Client: The target is a predicted periplasmic lipoprotein from Pasteurellaceae: MKKLFFLCGLSLLLAACSSTPSQNIVSENAPILNVEANLAPLIETKLHHNNVWLKNKSQQQLDVAYYFFWYDKNGVTQGEEPNLTSPSSLLLQPSQQTNLTPVPPTEQSVNYRLYLRLNKLQ

The starting nanobody is: QWQLVESGGGLVQAGGSLRLSCTASGFTLSNYINGWYRQTAGNEREWVAFIYKSGGTLYADSVKGRFTISRDNAKNTVYLQMNSLKPEDTAVYYCAAYNVRTQRYSWGQGTPVTVSS

Consultant: All structures and binding outcomes here are computed predictions, not measurements.

Client: Numbering each chain sequentially, binder Ile33 touches target Pro105, and binder Leu58 meets target Pro104 and Glu107. Binder Tyr52 lies along target Pro105 through Glu107 and hydrogen-bonds to the backbone of Pro104 and Thr106. What would you anticipate from Ile33Trp, Tyr52Trp and Leu58Tyr together?

Consultant: A large predicted decline, with no reliable binding pose. Three larger side chains may crowd this proline-rich target loop. The starting design remains the current lead.

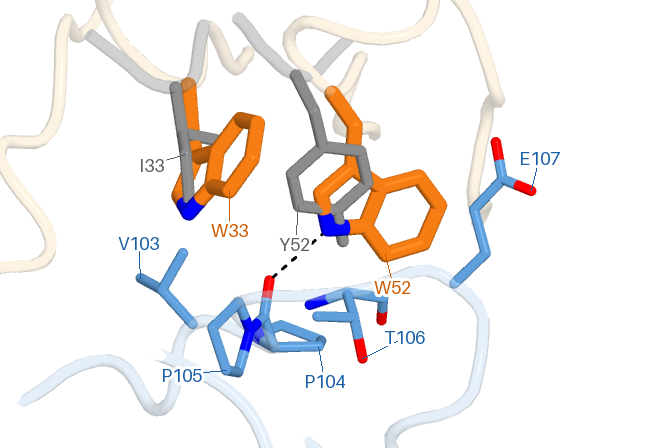
Binder Tyr52Trp and Ile33Trp, with old side chains gray and new ones orange, sit beside target Val103 through Glu107 in blue. These views use one predicted model apiece and draw its polar contacts as dashes; only those that persist from model to model count as bonds in the text.

Client: What is the expected outcome of Tyr52Val, Gly56Tyr and Gln103Arg? Binder Tyr52 lies on that loop, and binder Gly56 grazes target Glu107. Binder Gln103, in CDR3, rests against target Tyr67 and Phe68, hydrogen-bonding to the Phe68 backbone and, through its own backbone, to target Ser88.

Consultant: Binding is predicted to be much weaker. No convincing complex emerges, and the three mutations' effects cannot be separated.

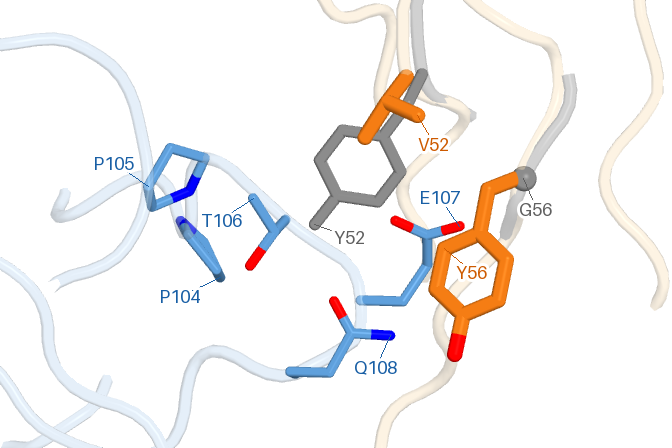
Tyr52Val and Gly56Tyr are overlaid on the earlier pose near target Pro104 through Gln108.

Client: Do Ile33Leu, Gly56Asp and Tyr105Pro tend to improve or spoil binding? The first two positions face target Pro105 and Glu107, while binder Tyr105 touches target Thr101 and hydrogen-bonds to its backbone.

Consultant: They are predicted to spoil it, leaving the pose uncertain. Proline cannot supply that bond, and aspartate might repel target Glu107.

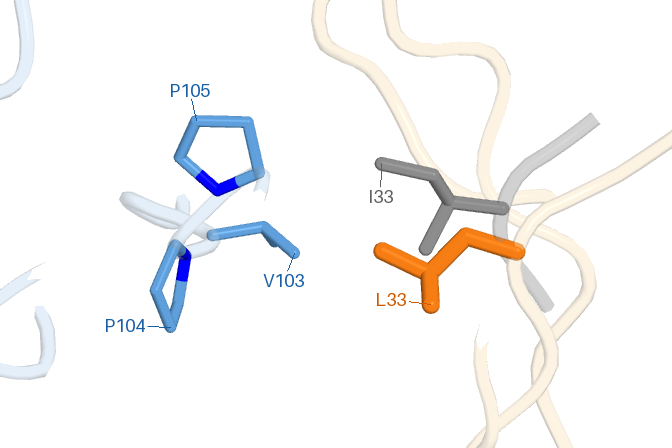
Ile33Leu appears with target Val103, Pro104 and Pro105.

Client: Tell me whether Phe50Ile with Tyr52Glu leaves binding better or worse. In CDR2, binder Phe50 covers target Val103 and Pro104, next to the stretch that binder Tyr52 contacts.

Consultant: Much worse, by prediction, with no dependable pose. Shrinking Phe50 may cost packing, and glutamate may be unwelcome near target Glu107.

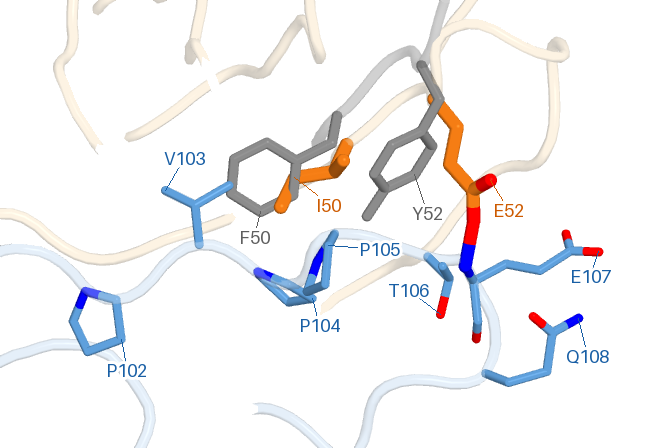
Tyr52Glu and Phe50Ile appear with target Pro102 through Gln108.

Client: Is Tyr52Phe likely to strengthen binding? It removes the hydroxyl that bonds to the backbone of target Pro104 and Thr106.

Consultant: Yes, by prediction, making this the current lead. Phe52 lies against target Pro104 through Glu107 without those bonds, suggesting that nonpolar contact suffices here. Binder Glu44 and Arg104 gain hydrogen bonds to target Asn99 and Ser86 respectively, while some contacts with target Thr101 and Asn51 disappear.

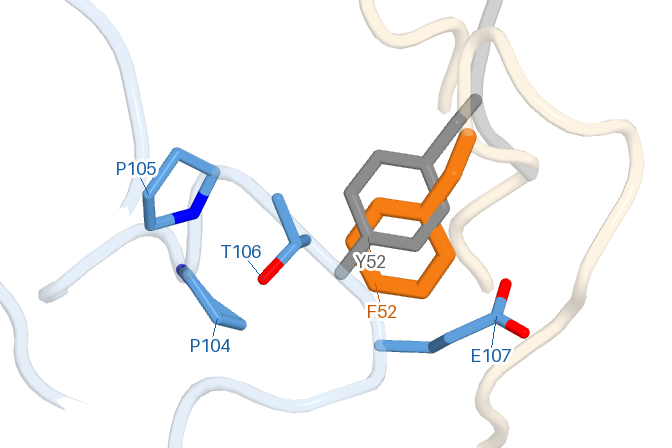
Tyr52Phe is shown against target Pro104 through Glu107.

Client: What would you anticipate from Ile33Val? This CDR1 isoleucine rests on target Pro105.

Consultant: A predicted decline. Valine still touches target Pro105, and binder Tyr105 regains its bond to target Thr101, so the contacts don't explain the result.

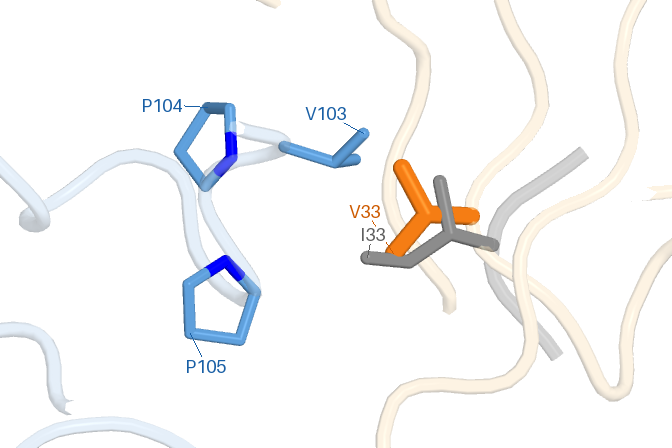
Ile33Val is shown beside target Val103, Pro104 and Pro105.

Client: What is the expected outcome of Phe52Pro with Tyr98Arg? Binder Phe52 lines target Pro104 through Glu107, and binder Tyr98 contacts target Val103.

Consultant: A steep predicted decline, without a credible pose. Proline may distort CDR2, and arginine's charge may be poorly tolerated at a nonpolar contact.

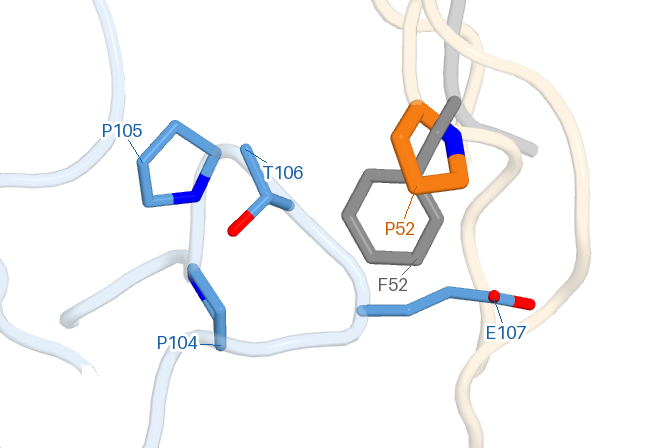
Phe52Pro appears beside target Pro104 through Glu107.

Client: Does Phe52Asn with Ser54His tend to improve or spoil binding? Both face that same target stretch, with binder Ser54 just brushing Glu107.

Consultant: The pair is predicted to spoil it greatly, and no pose is trustworthy. Polar asparagine may suit the target prolines poorly, though histidine could also contribute.

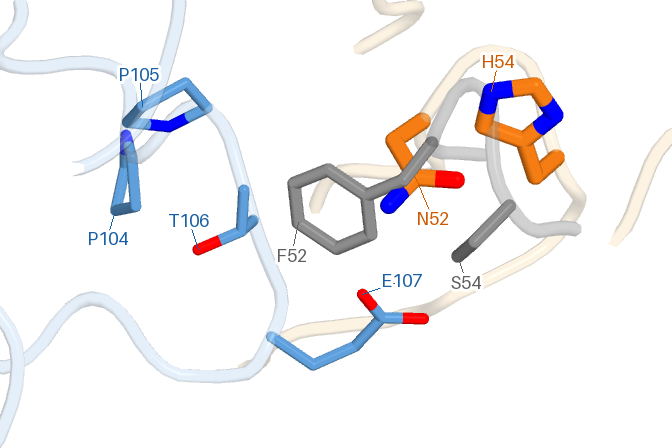
Phe52Asn and Ser54His face target Pro104 through Glu107.

Client: Binder Val100, in CDR3, sits against target Pro105. Tell me whether Val100Lys leaves binding better or worse than the current lead.

Consultant: Far worse in the prediction, with no settled placement. A long, charged side chain probably fits poorly where compact valine meets the proline ring.

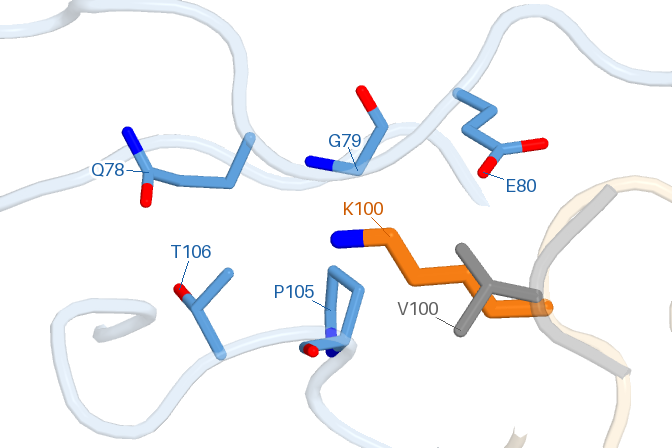
Val100Lys is overlaid on the earlier pose near target Glu80, Pro105 and Thr106.

Client: Is Gln103Val likely to strengthen binding? It removes the binder amide that bonds to target Phe68's backbone.

Consultant: No, it is predicted to weaken it drastically, with no reliable complex. Valine is shorter and its side chain cannot hydrogen-bond, so an anchor is probably lost.

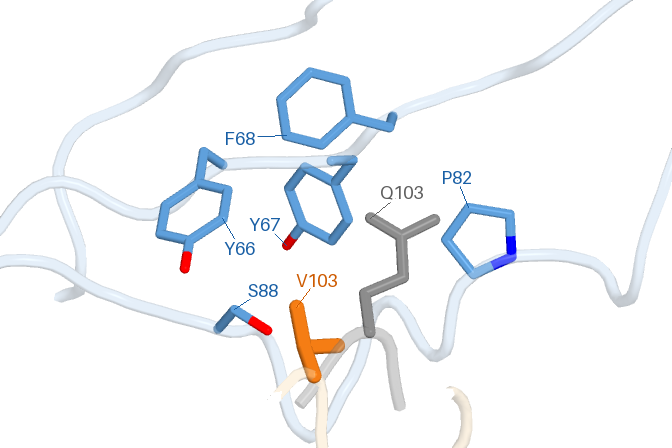
Gln103Val is shown with target Tyr67, Phe68, Pro82 and Ser88.

Client: What would you anticipate from Phe52Pro with Arg101Tyr? Besides Phe52's loop contacts, this involves binder Arg101, which touches target Glu80 and pairs backbone to backbone with target Asn83.

Consultant: A severe predicted decline, leaving no clear pose. Both rounds containing Pro52 fare badly, but neither isolates it.

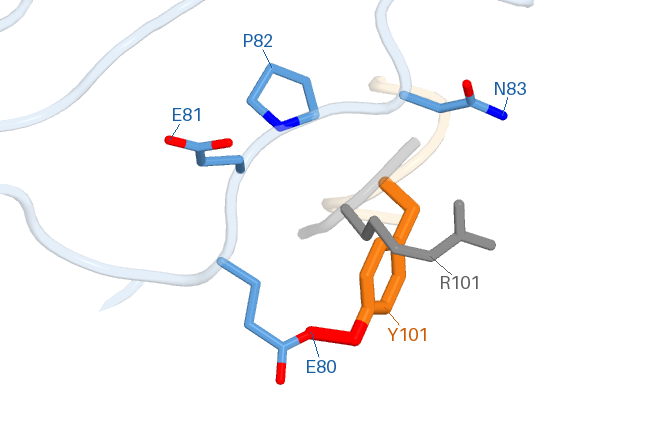
Arg101Tyr appears beside target Glu80 through Asn83.

Client: What is the expected outcome of Phe52Tyr with Arg104Lys? The first restores the original residue along the target loop. Binder Arg104 hydrogen-bonds to target Ser86 and Pro87 and touches Ser88.

Consultant: Binding is predicted to diminish. Tyr52 recovers its bonds to the target backbone, but Lys104 keeps only the Ser88 contact, and binder Glu44 loses its bond to target Asn99. Lysine may be unable to reproduce arginine's spread of hydrogen bonds, though the reversion alone could account for a decline.

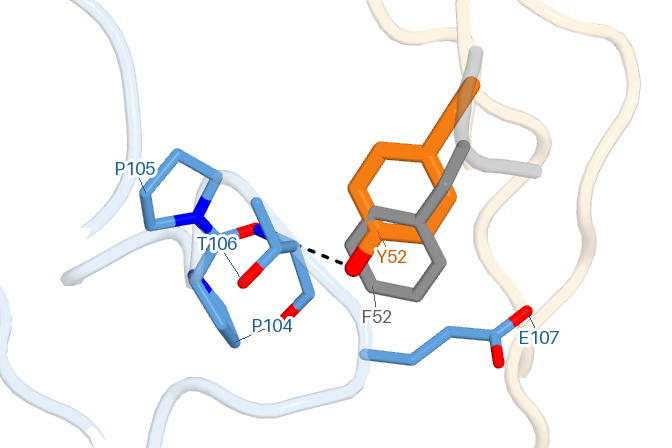
Phe52Tyr is shown with target Pro104 through Glu107.

Client: Does Gln103Leu, replacing the binder glutamine that rests on target Tyr67 and Phe68, tend to improve or spoil binding?

Consultant: It is predicted to spoil it. Leucine touches target Tyr66, Phe68 and Ser88, but glutamine's hydrogen bonds vanish, as do other binder residues' bonds to the target backbone at Asn83, Ser86 and Asn99. Packing alone seems a poor substitute.

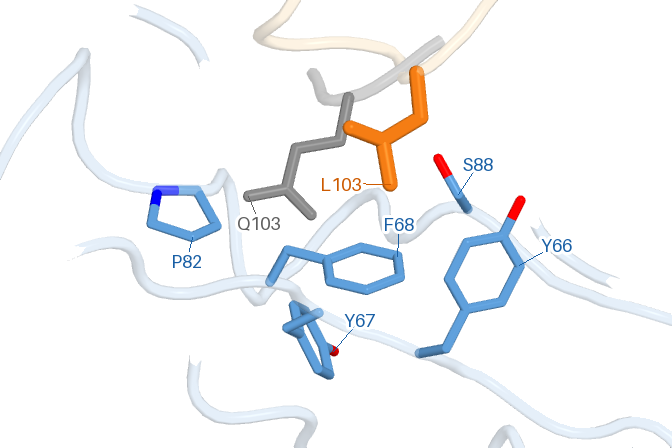
Gln103Leu appears with target Tyr66, Phe68 and Ser88.

Client: Tell me whether Leu29Phe with Phe52Tyr leaves binding better or worse. Binder Leu29, in CDR1, has no consistent target contact, while binder Phe52 lies along target Pro104 through Glu107.

Consultant: It is predicted to be much worse. Phe29 makes no steady contact either, and Tyr52 bonds to target Pro104's backbone. Contacts grow at target Thr101 but recede at Asn99, Tyr67 and Ser86. The bulkier residue 29 might shift the binder's loops indirectly.

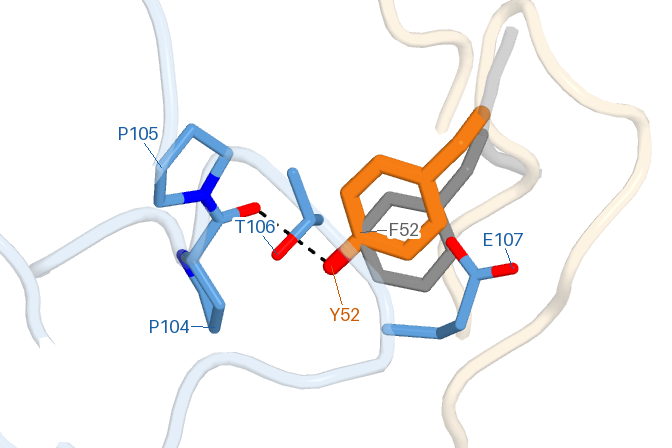
Phe52Tyr sits beside target Pro104 through Glu107.

Client: Is Phe50Val likely to strengthen binding? That binder ring covers target Val103 and Pro104.

Consultant: No, it is expected to weaken it greatly, with no dependable pose. Valine is probably too short to span this nonpolar patch.

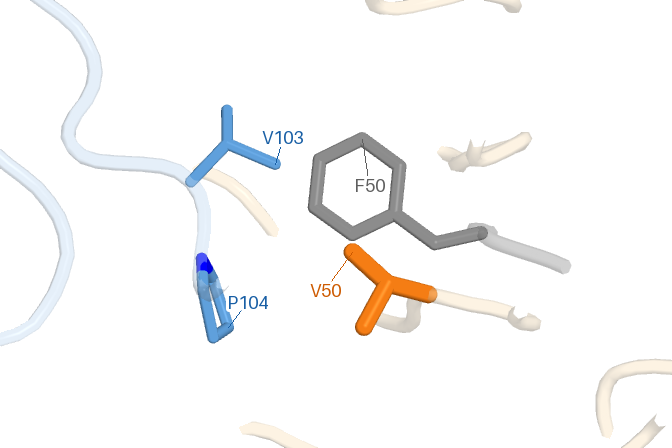
Phe50Val faces target Val103 and Pro104.

Client: What would you anticipate from Gln103Ile, at the binder's contact with target Tyr67, Phe68 and Ser88?

Consultant: A sharp predicted decline, and the placement becomes uncertain. Isoleucine, valine and leucine all lack the amide. The first two also branch near the backbone, which may explain why they fare worse than leucine.

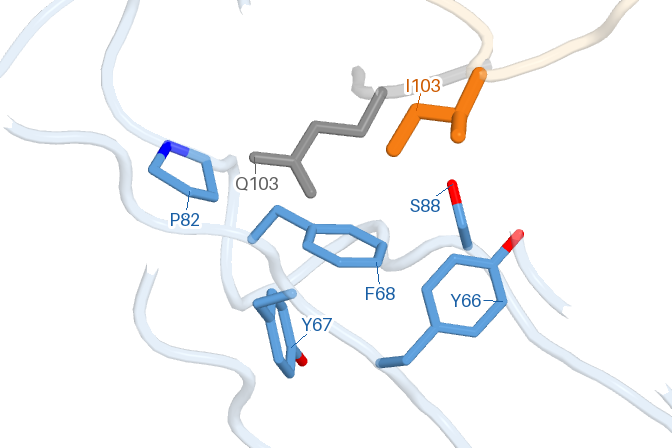
Gln103Ile is shown with target Tyr67, Phe68, Pro82 and Ser88.

Client: What is the expected outcome of Tyr98Ile, where the binder's ring meets target Val103?

Consultant: A large predicted loss of binding. Isoleucine still reaches Val103, but contacts with target Asn99, Asn83 and Tyr67 drop away. The ring may help position CDR3.

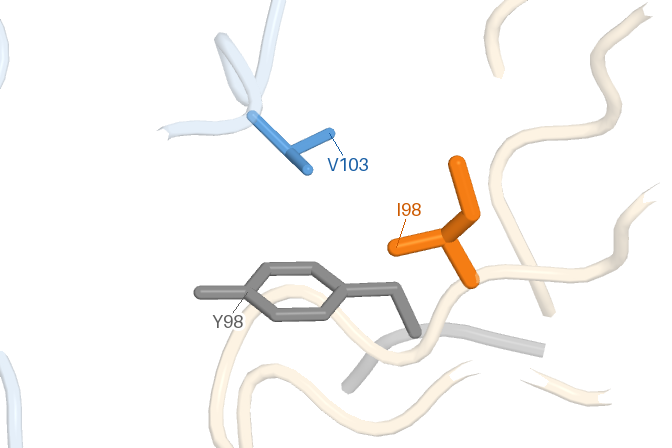
Tyr98Ile appears beside target Val103.

Client: Does Lys53Arg with Leu58Lys tend to improve or spoil binding? In CDR2, Lys53 forms a salt bridge with target Glu80, while Leu58 only skims target Pro104.

Consultant: The pair is predicted to improve it, so both join Phe52 in the current lead. Arg53 keeps the salt bridge, Lys58 still only skims Pro104, and binder Gln103 loses contact with target Tyr67. These contacts don't explain the gain.

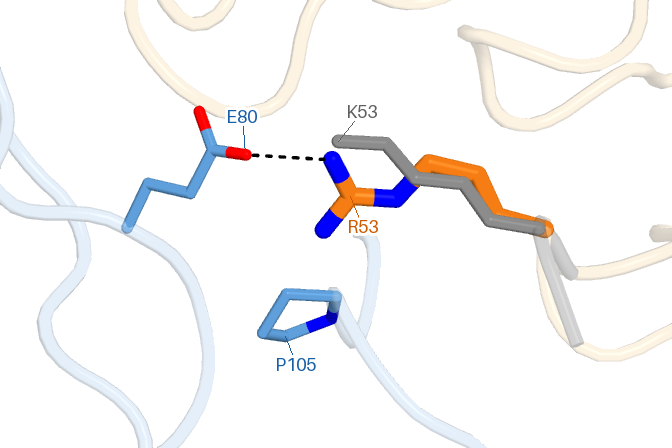
Lys53Arg is shown with target Glu80 and Pro105.

Client: Tell me whether Ile33Val, Phe52Val and Ser54Thr leave binding better or worse. Binder Ile33 touches target Pro105, binder Phe52 lines the same loop, and binder Ser54 now hydrogen-bonds to target Glu107.

Consultant: Better, by prediction, and all are kept. Val33 contacts target Val103 and Pro105, Val52 meets target Pro105 through Glu107, and Thr54 retains the hydrogen bond. Binder Trp47 and Phe50 gain contacts with target Asn50 and Thr101 respectively. Smaller side chains may together let the surfaces settle closer. Each valine appears in an earlier losing round, so context seems to matter.

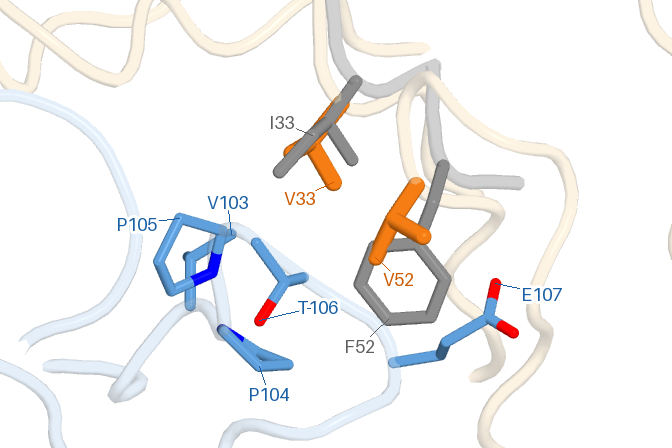
Phe52Val and Ile33Val face target Val103 through Glu107.

Client: Which design is best overall?

Consultant: The one carrying Ile33Val, Tyr52Val, Lys53Arg, Ser54Thr and Leu58Lys, predicted to bind far better than the start: QWQLVESGGGLVQAGGSLRLSCTASGFTLSNYVNGWYRQTAGNEREWVAFIVRTGGTKYADSVKGRFTISRDNAKNTVYLQMNSLKPEDTAVYYCAAYNVRTQRYSWGQGTPVTVSS

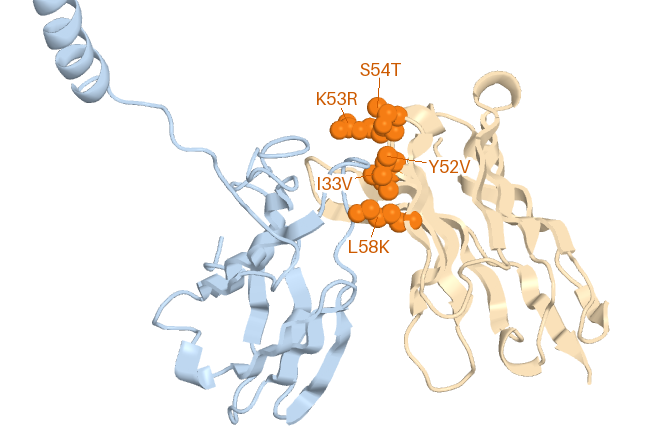
The whole complex shows the target in pale blue and the binder in pale orange, with changed side chains as orange spheres.

Client: What does this target want from a binder?

Consultant: The predictions favor nonpolar contact around target Val103, Pro104 and Pro105: aromatic rings at binder positions 50 and 98, valine at 100, and a nonpolar residue at 52. Valines at 33 and 52 are favored in combination with Thr54, in a design already carrying Arg53 and Lys58.

Around that patch, they favor specific polar partners: binder Gln103 for target Phe68's backbone, binder Arg104 for target Ser86 and Pro87, a positive residue at 53 for target Glu80, and a small hydroxyl-bearing residue at 54 for target Glu107. They argue against replacing binder Gln103, shrinking the rings at 50 or 98, or placing lysine at 100. Proline, asparagine or glutamate at 52, and added bulk along the target loop, also look unfavorable, though that evidence comes from combined mutations.